Fitting a nanobody to the PH domain of insulin receptor substrate 1

A surface that mixes oily and charged side chains is an awkward thing to bind. Covering the oily groups is favorable, but each charge buried along the way gives up water and needs something in return. Our site, on the PH domain of insulin receptor substrate 1 from Drosophila ananassae, poses this problem: a helix displays phenylalanine and leucine amid arginines, glutamates and a lysine.

The target sequence is: GMVLSGYHKKLKTMKKKFFVLYEETSINQARLEYYDTEKKFLQRAEPKRVIYLKDCFNINRRLDTKHRFVIVLSSREGGFGIVLESENDLRKWLDKLLLLQR

The starting nanobody is: EVQLVESGGGVVQPGGSLRLSCAASGFILSENLMYWYRQAAGIERELIASILNSGSIYYVDSVKGRFTISRDNSENTMYLQMNSLRAEDTGLYYCARQLFGLSSSSSSSSSPNDYWGQGTLVTVSS

This is the structural model for those sequences.
């Protein structure tokens, strides 16, 4: 089921999105989704994007950007970056992402 | 095993109130995204309210201001307080636990992987 949710910005566009992180279950894969808003998520709209953690070969904190709190999920389709609001948020999300990746 | 049991439905006059209960077993209700749905005769189930484990709440516009979702964690129970009831509120009311985070909008039915209760009937008539 869902293990984390919250607003973060997409690194590429700096647009604020509502992110939801799911752990693996017997019928569903671990994944990161995002929505335009929390309201969209709560009303069961379709996510704007779904990123399956099994498709990511690397999930890292990045320090080579102008933002201090950046996580990048890297897959064959490219990198997807998120900008978090604090060191504490980054640690919480990164720890869970790495745990759920395998 | 996961179970959801709705109760509290009944017959009430327009303007009246009812309080629905959703008793959960097999999981911790407050750690899950939970929903209330309703289904009037001859139409598809309609999502009417959601509550996230963080406490964030959504109501569909038609019930906003009249219905209040809440939880009692010690009883592992979710509630729907329904005030100022109208004839169009008549229907079978279900609670549901989100098993999968995807919308059911890409399917002609409610998500088959969600856990559902049996429903409790609300009839608003004079």
């Amino acid at each position: 089921g869902m293990v984390l949710s919250g607003y973060h910005k997409k690194l590429k566009t700096m647009k604020k999105k509502f992110f939801v992180l799911y752990e693996e279950t017997s019928i569903n894969q671990a994944r990161l989704e995002y929505y335009d808003t929390e309201k969209k998520f709560l009303q069961r709209a379709e996510p704007k994007r779904v990123i399956y953690l099994k498709d990511c070969f690397n999930i890292n904190r990045r320090l080579d950007t102008k933002h201090r709190f950046v996580i990048v999920l890297s897959s064959r389709e490219g990198g997807f970056g998120i900008v978090l609001e604090s060191e504490n948020d980054l640690r919480k999300w990164l720890d869970k992402l790495l745990l759920l990746q395998r | 095993e996961v179970q959801l049991v709705e109760s509290g439905g009944g017959v009430v006059q327009p303007g009246g109130s009812l309080r629905l209960s959703c008793a959960a077993s097999g999981f911790i209700l407050s750690e899950n995204l939970m929903y209330w749905y309703r289904q009037a005769a001859g139409i598809e189930r309609e999502l009417i309210a959601s509550i996230l484990n963080s406490g964030s709440i959504y109501y569909v516009d038609s019930v906003k201001g009249r219905f209040t979702i809440s939880r009692d964690n010690s009883e592992n129970t979710m509630y729907l307080q329904m005030n100022s009831l109208r004839a169009e509120d008549t229907g079978l009311y279900y609670c549901a636990r989100q098993l999968f985070g995807l919308s059911s909008s890409s399917s002609s039915s409610s998500s088959p992987n969600d856990y559902w209760g049996q429903g409790t009937l609300v009839t608003v008539s004079s």

Every structure and binding effect here is a prediction model's presumably sensible guess, not a measurement. Numbering runs sequentially along each chain and follows no antibody scheme.

At the start, the binder's CDR2 loop lies against the target helix, its CDR3 loop reaches the neighboring strands and loops, and its Tyr35, Tyr37 and Asp114 converge on target Arg44. Each variant makes replacements in the incumbent, the best binder so far.

1. Leu102→Tyr + Asp114→Val changes two CDR3 residues: the leucine grazes target Arg31, Glu33 and Arg44, and the aspartate forms a salt bridge with that last arginine. Predicted binding is reduced. The model cannot place this variant reliably. An uncompensated loss of the charge pair may be responsible, or the bulk of tyrosine.

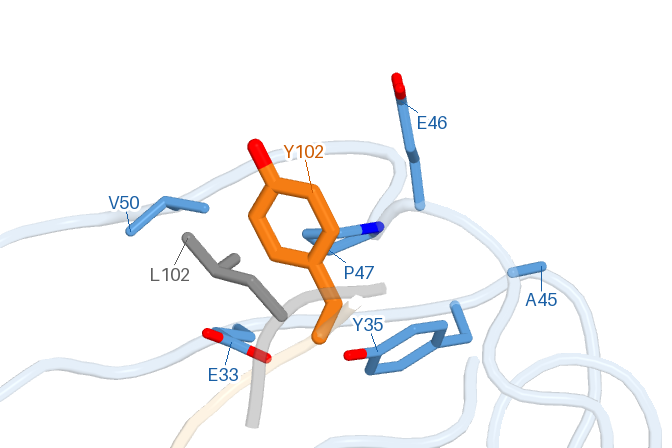
Leu102→Tyr, with the old side chain gray, the new one orange, and target residues including Glu33, Tyr35 and Pro47 blue. Throughout, dashed lines are the polar contacts of just the one model drawn; only those that persist from model to model count as bonds in the text.

2. In Tyr58→Phe + Ser111→Arg + Asn113→His, the CDR2 tyrosine rests against target Lys39, Leu42 and Gln43, while the two CDR3 residues have no lasting partner. The variant is predicted to bind more weakly. No dependable complex emerges, so contacts cannot tell us which replacement matters.

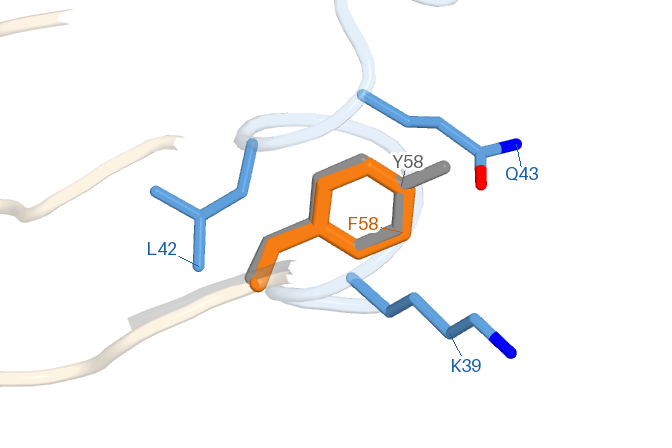
Tyr58→Phe beside target Lys39, Leu42 and Gln43.

3. Phe100→Glu replaces a CDR3 ring lying against target Asn28 and Arg31. Predicted binding is improved, and this becomes the incumbent. Glu100 contacts target Thr25 and Ile27, and its backbone hydrogen-bonds to target Asn28. A flexible, polar residue may settle along this largely polar loop more easily; no salt bridge appears.

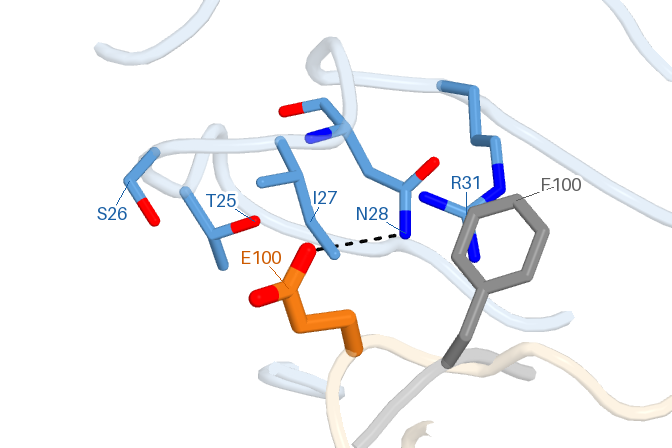
Phe100→Glu with target Thr25, Ile27, Asn28 and Arg31.

4. Glu100→Gly + Gly101→Ser removes the side chain touching target Thr25 and Ile27 and enlarges a glycine that skims target Arg31. The pair is predicted to bind more weakly. Neither new residue holds a contact, and although binder Leu47 gains target Arg44, binder Leu52 loses target Phe41. The losses seem to outweigh the gain.

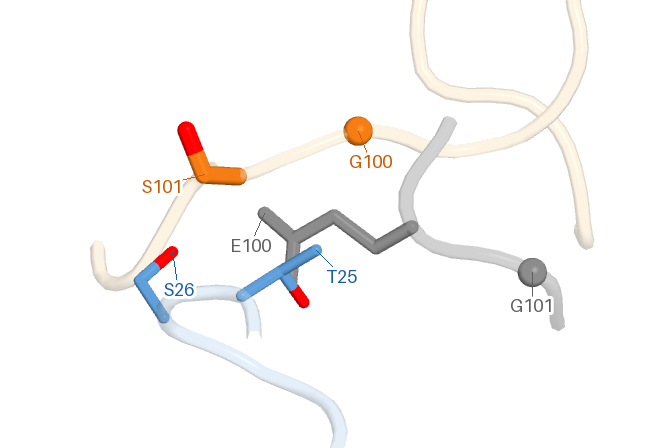
Glu100→Gly + Gly101→Ser near target Thr25 and Ser26, with the old binder overlaid on the new pose.

5. Ser105→Gln + Asn113→Met alters CDR3 residues that brush target Arg44 and Ile27, respectively. Predicted binding is reduced. Gln105 stays peripheral and binder Glu100 gains a hydrogen bond to the backbone of target Gly1. Met113 leans on target Arg44, whose salt bridge to binder Asp114 disappears, probably a poor trade here.

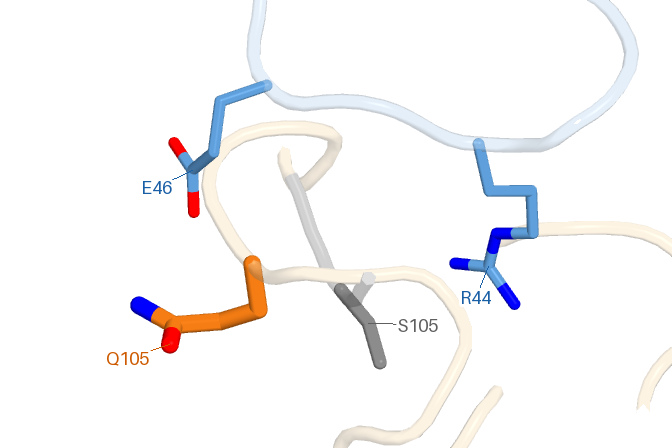
Ser105→Gln near target Arg44 and Glu46.

6. Ser104→Asn + Asp114→Gln puts neutral amides in place of a serine that grazes target Arg44 and the aspartate paired with it. This variant is predicted to bind far more weakly, and its placement is uncertain. The loop, as presently arranged, may depend on that charge pair.

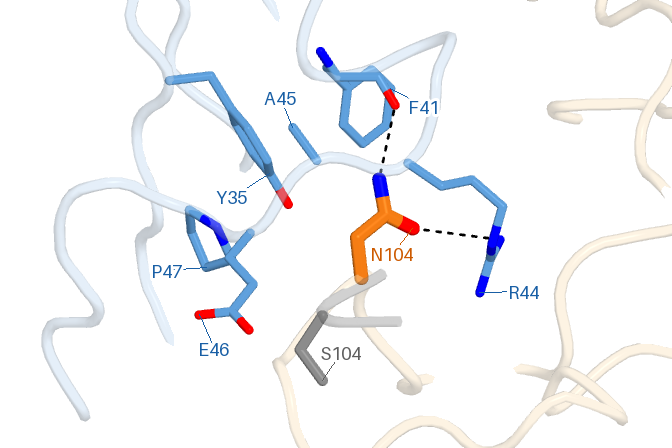
Ser104→Asn with target Phe41, Arg44 and Glu46 among the surrounding residues.

7. Glu100→Phe + Asp114→Leu exchanges the glutamate beside target Thr25, Ile27 and Asn28, along with the aspartate bridging to target Arg44. Predicted binding is greatly reduced, with no reliable complex. The first replacement undoes an earlier gain, and the second probably compounds the loss by removing the salt bridge.

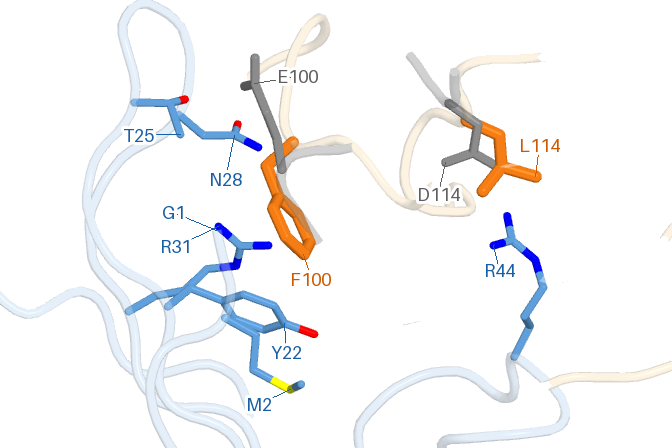
Glu100→Phe + Asp114→Leu with target Tyr22, Thr25, Asn28, Arg31 and Arg44.

8. Ile57→Leu + Glu100→Gly + Leu102→Pro changes the same glutamate and two residues with only glancing contacts: Ile57 in CDR2 with target Leu42, and Leu102 with target Asn28 and Arg31. The combination is predicted to bind more weakly. The Gly100 backbone hydrogen-bonds to target Arg31 and binder Leu47 gains target Arg44, but Leu57 and Pro102 merely skim the surface. That may be too little to replace the glutamate's contacts.

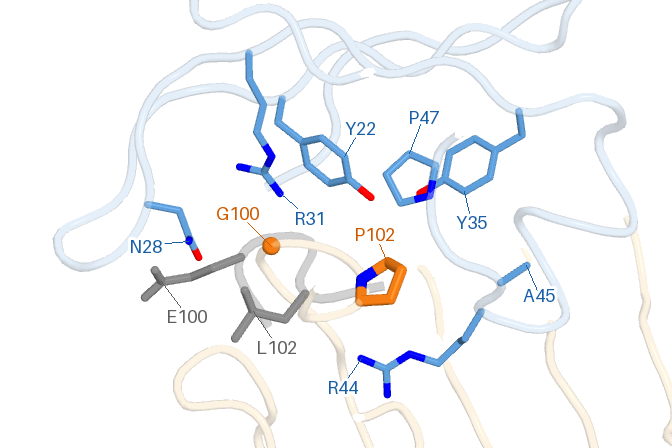
Glu100→Gly + Leu102→Pro with target Asn28, Arg31, Arg44 and Pro47.

9. Ser54→Tyr + Glu100→Leu enlarges a CDR2 serine at the fringe of target Glu38 and makes the residue against target Thr25 and Ile27 hydrophobic. Predicted binding is sharply reduced. The model finds no convincing arrangement; crowding by the helix and an oily group beside a polar loop are both plausible causes.

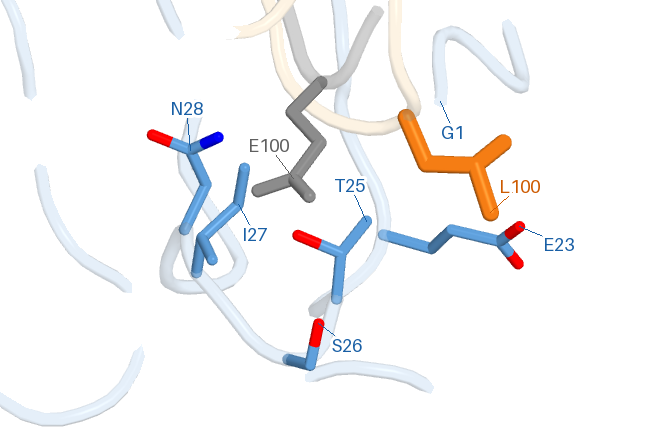
Glu100→Leu beside target Thr25, Ser26, Ile27 and Asn28.

10. Gln98→Glu + Glu100→Gly moves a negative charge within CDR3. The glutamine hydrogen-bonds to and rests on target Tyr22, while the old glutamate touches target Thr25, Ile27 and Asn28. The variant is predicted to bind more tightly and becomes the incumbent. Glu98 keeps the tyrosine contacts, the Gly100 backbone bonds to target Arg31, and binder Asn113 gains target Ile27, though binder Leu52 loses target Phe41. A carboxylate may accept the tyrosine's hydrogen bond better than an amide, but Glu98 is not tested alone.

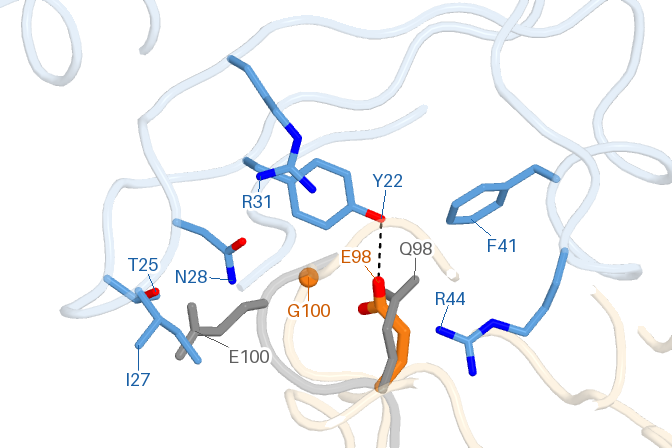
Gln98→Glu + Glu100→Gly with target Tyr22, Ile27, Arg31 and Arg44.

11. Ser103→Gln + Ser104→Lys lengthens two CDR3 residues that have no consistent target contact in the incumbent. Predicted binding is improved, and both replacements carry forward. Neither new residue finds a lasting partner, so direct contacts do not explain the result. The backbone of binder Leu99 gains a hydrogen bond to target Asn28, suggesting an effect on loop shape.

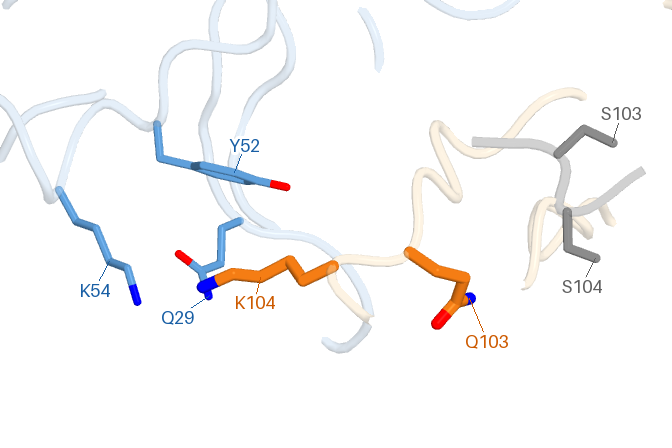
Ser103→Gln + Ser104→Lys with target Gln29, Tyr52 and Lys54, the old binder overlaid on the new pose.

12. Gly101→Ser + Leu102→Pro + Asp114→Val replaces a glycine brushing target Asn28 and Arg31, a leucine against target Arg31 and Val50, and the salt-bridge partner of target Arg44. The trio is predicted to bind more tightly and takes over as incumbent. Ser101 hydrogen-bonds to target Glu33 and touches target Pro47, Pro102 lies along target Arg44, Ala45 and Glu46, and Val114 rests on that arginine. The arginine loses binder Tyr37 and Leu47 but gains a hydrogen bond with the binder's Gly100 backbone. Binder Asn113 replaces Leu99 in bonding to target Asn28, and binder Leu52 reaches target Glu38. All three replacements appear earlier in losing variants, so context seems decisive: a rearranged loop may compensate for the missing salt bridge.

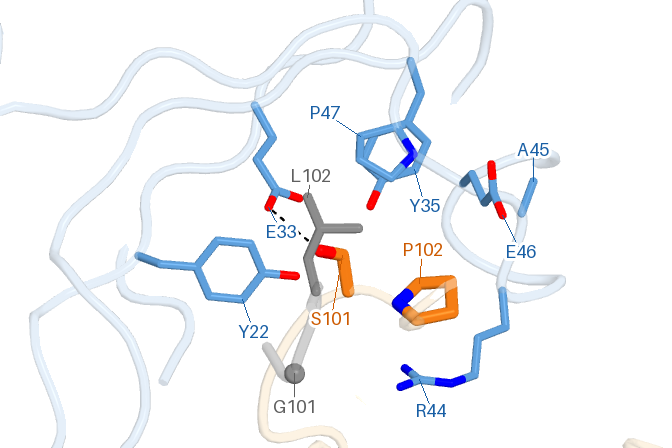
Gly101→Ser + Leu102→Pro with target Glu33 and Arg44 through Pro47, the old binder overlaid on the new pose.

13. Ser56→Phe replaces a CDR2 hydroxyl that hydrogen-bonds to target Glu38. Predicted binding is greatly reduced, and the complex becomes uncertain. The likely reason is that phenylalanine cannot make this bond and brings a large nonpolar ring up to a charge.

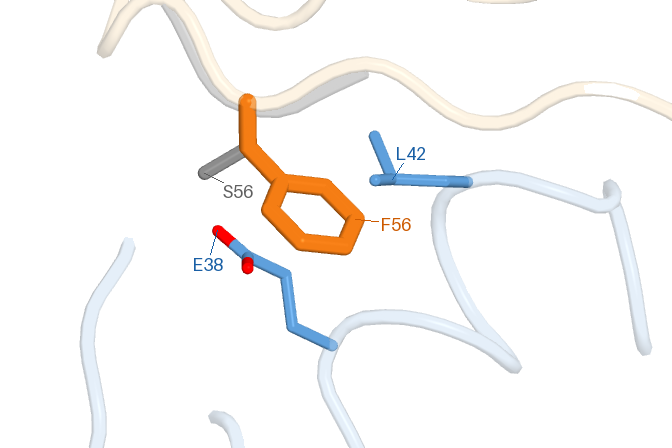
Ser56→Phe near target Glu38 and Leu42, with the variant overlaid on the earlier design's pose.

14. Ser101→Trp changes the serine that bonds to target Glu33 and touches target Pro47. This variant is predicted to bind much more weakly, with no trustworthy placement. An indole probably cannot fit where the small hydroxyl sits.

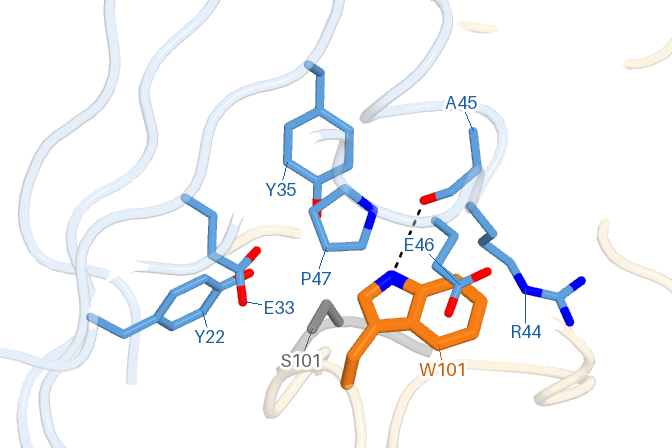
Ser101→Trp among target Glu33, Tyr35, Arg44 and Pro47.

15. Leu52→Ile + Tyr58→Gln alters CDR2 where the leucine meets target Met2, Glu38, Phe41 and Leu42, and the tyrosine covers target Lys39, Leu42 and Gln43. Predicted binding is steeply reduced. The model settles on no clear complex. Moving the leucine's branch point, losing the broad ring, or both may spoil the fit to the helix.

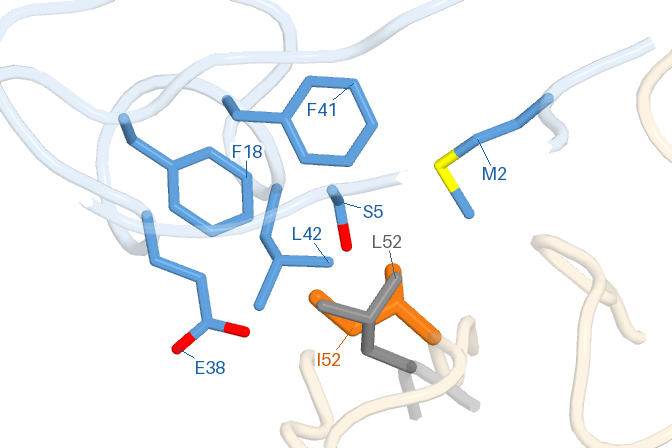
Leu52→Ile with target Met2, Glu38, Phe41 and Leu42.

16. Leu99→Ile + Ser111→Pro changes lightly engaged CDR3 residues: the leucine skims target Gly1, Tyr22, Asn28 and Arg31, and the serine skims target Arg44. The pair is predicted to bind more weakly. Pro111 has no lasting partner, while the backbones of binder Ile99 and Pro112 gain hydrogen bonds to target Asn28 and Arg44, respectively. These contacts do not explain the decline.

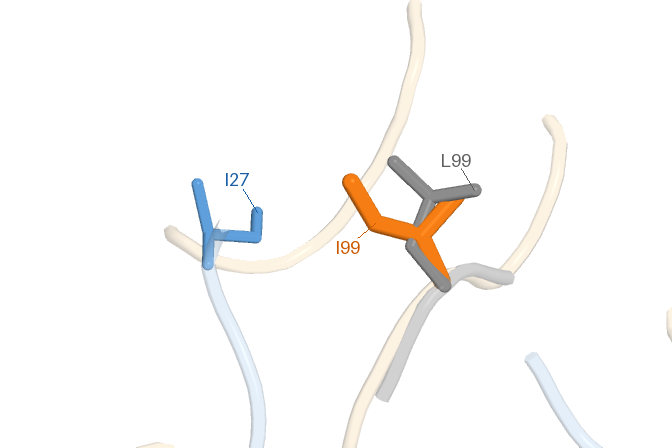
Leu99→Ile beside target Ile27.

The best design overall is variant 12, which is predicted to bind far more tightly than the start and has a confidently modelled interface. It carries Gln98→Glu + Phe100→Gly + Gly101→Ser + Leu102→Pro + Ser103→Gln + Ser104→Lys + Asp114→Val, all in CDR3.

Its sequence is: EVQLVESGGGVVQPGGSLRLSCAASGFILSENLMYWYRQAAGIERELIASILNSGSIYYVDSVKGRFTISRDNSENTMYLQMNSLRAEDTGLYYCARELGSPQKSSSSSSSPNVYWGQGTLVTVSS

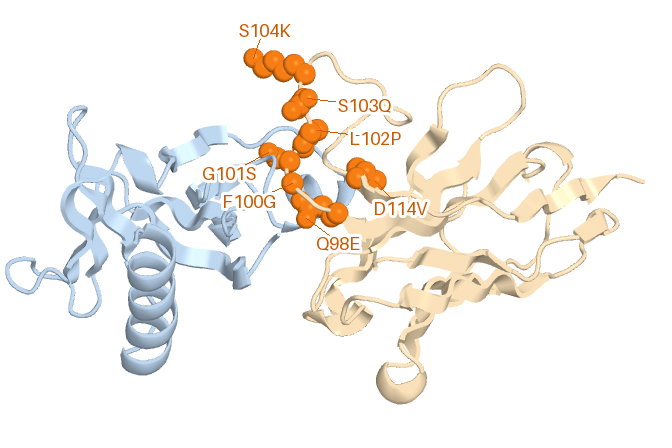
The final complex, with the target pale blue, the binder pale orange, and side chains that differ from the start as orange spheres.

What does this target want? On its helix, the predictions favor nonpolar and aromatic cover from binder Leu33, Leu47, Leu52 and Tyr58, flanked by small hydrogen-bonding residues: Ser50 for the backbone of target Leu42, and Ser56 for target Glu38.

In CDR3, they favor a hydrogen-bond acceptor such as Glu98 for target Tyr22, then a compact Gly100, Ser101 and Pro102 that reach target Glu33 and follow the target loop from Arg44 to Pro47. Polar Gln103 and Lys104 help as a pair, apparently indirectly. Target Arg44 is best kept well attended, by binder Tyr35 together with either an Asp114 salt bridge or, in the final loop, backbone bonds from Gly100 and Asn113 and cover from Pro102 and Val114.

The predictions argue against bulky rings at binder positions 56 and 101, against disturbing Leu52 and Tyr58 together, and against removing Asp114 without supplying other partners for the target's arginine. They also favor judging CDR3 replacements in combination, since the same residue can fare differently with different neighbors.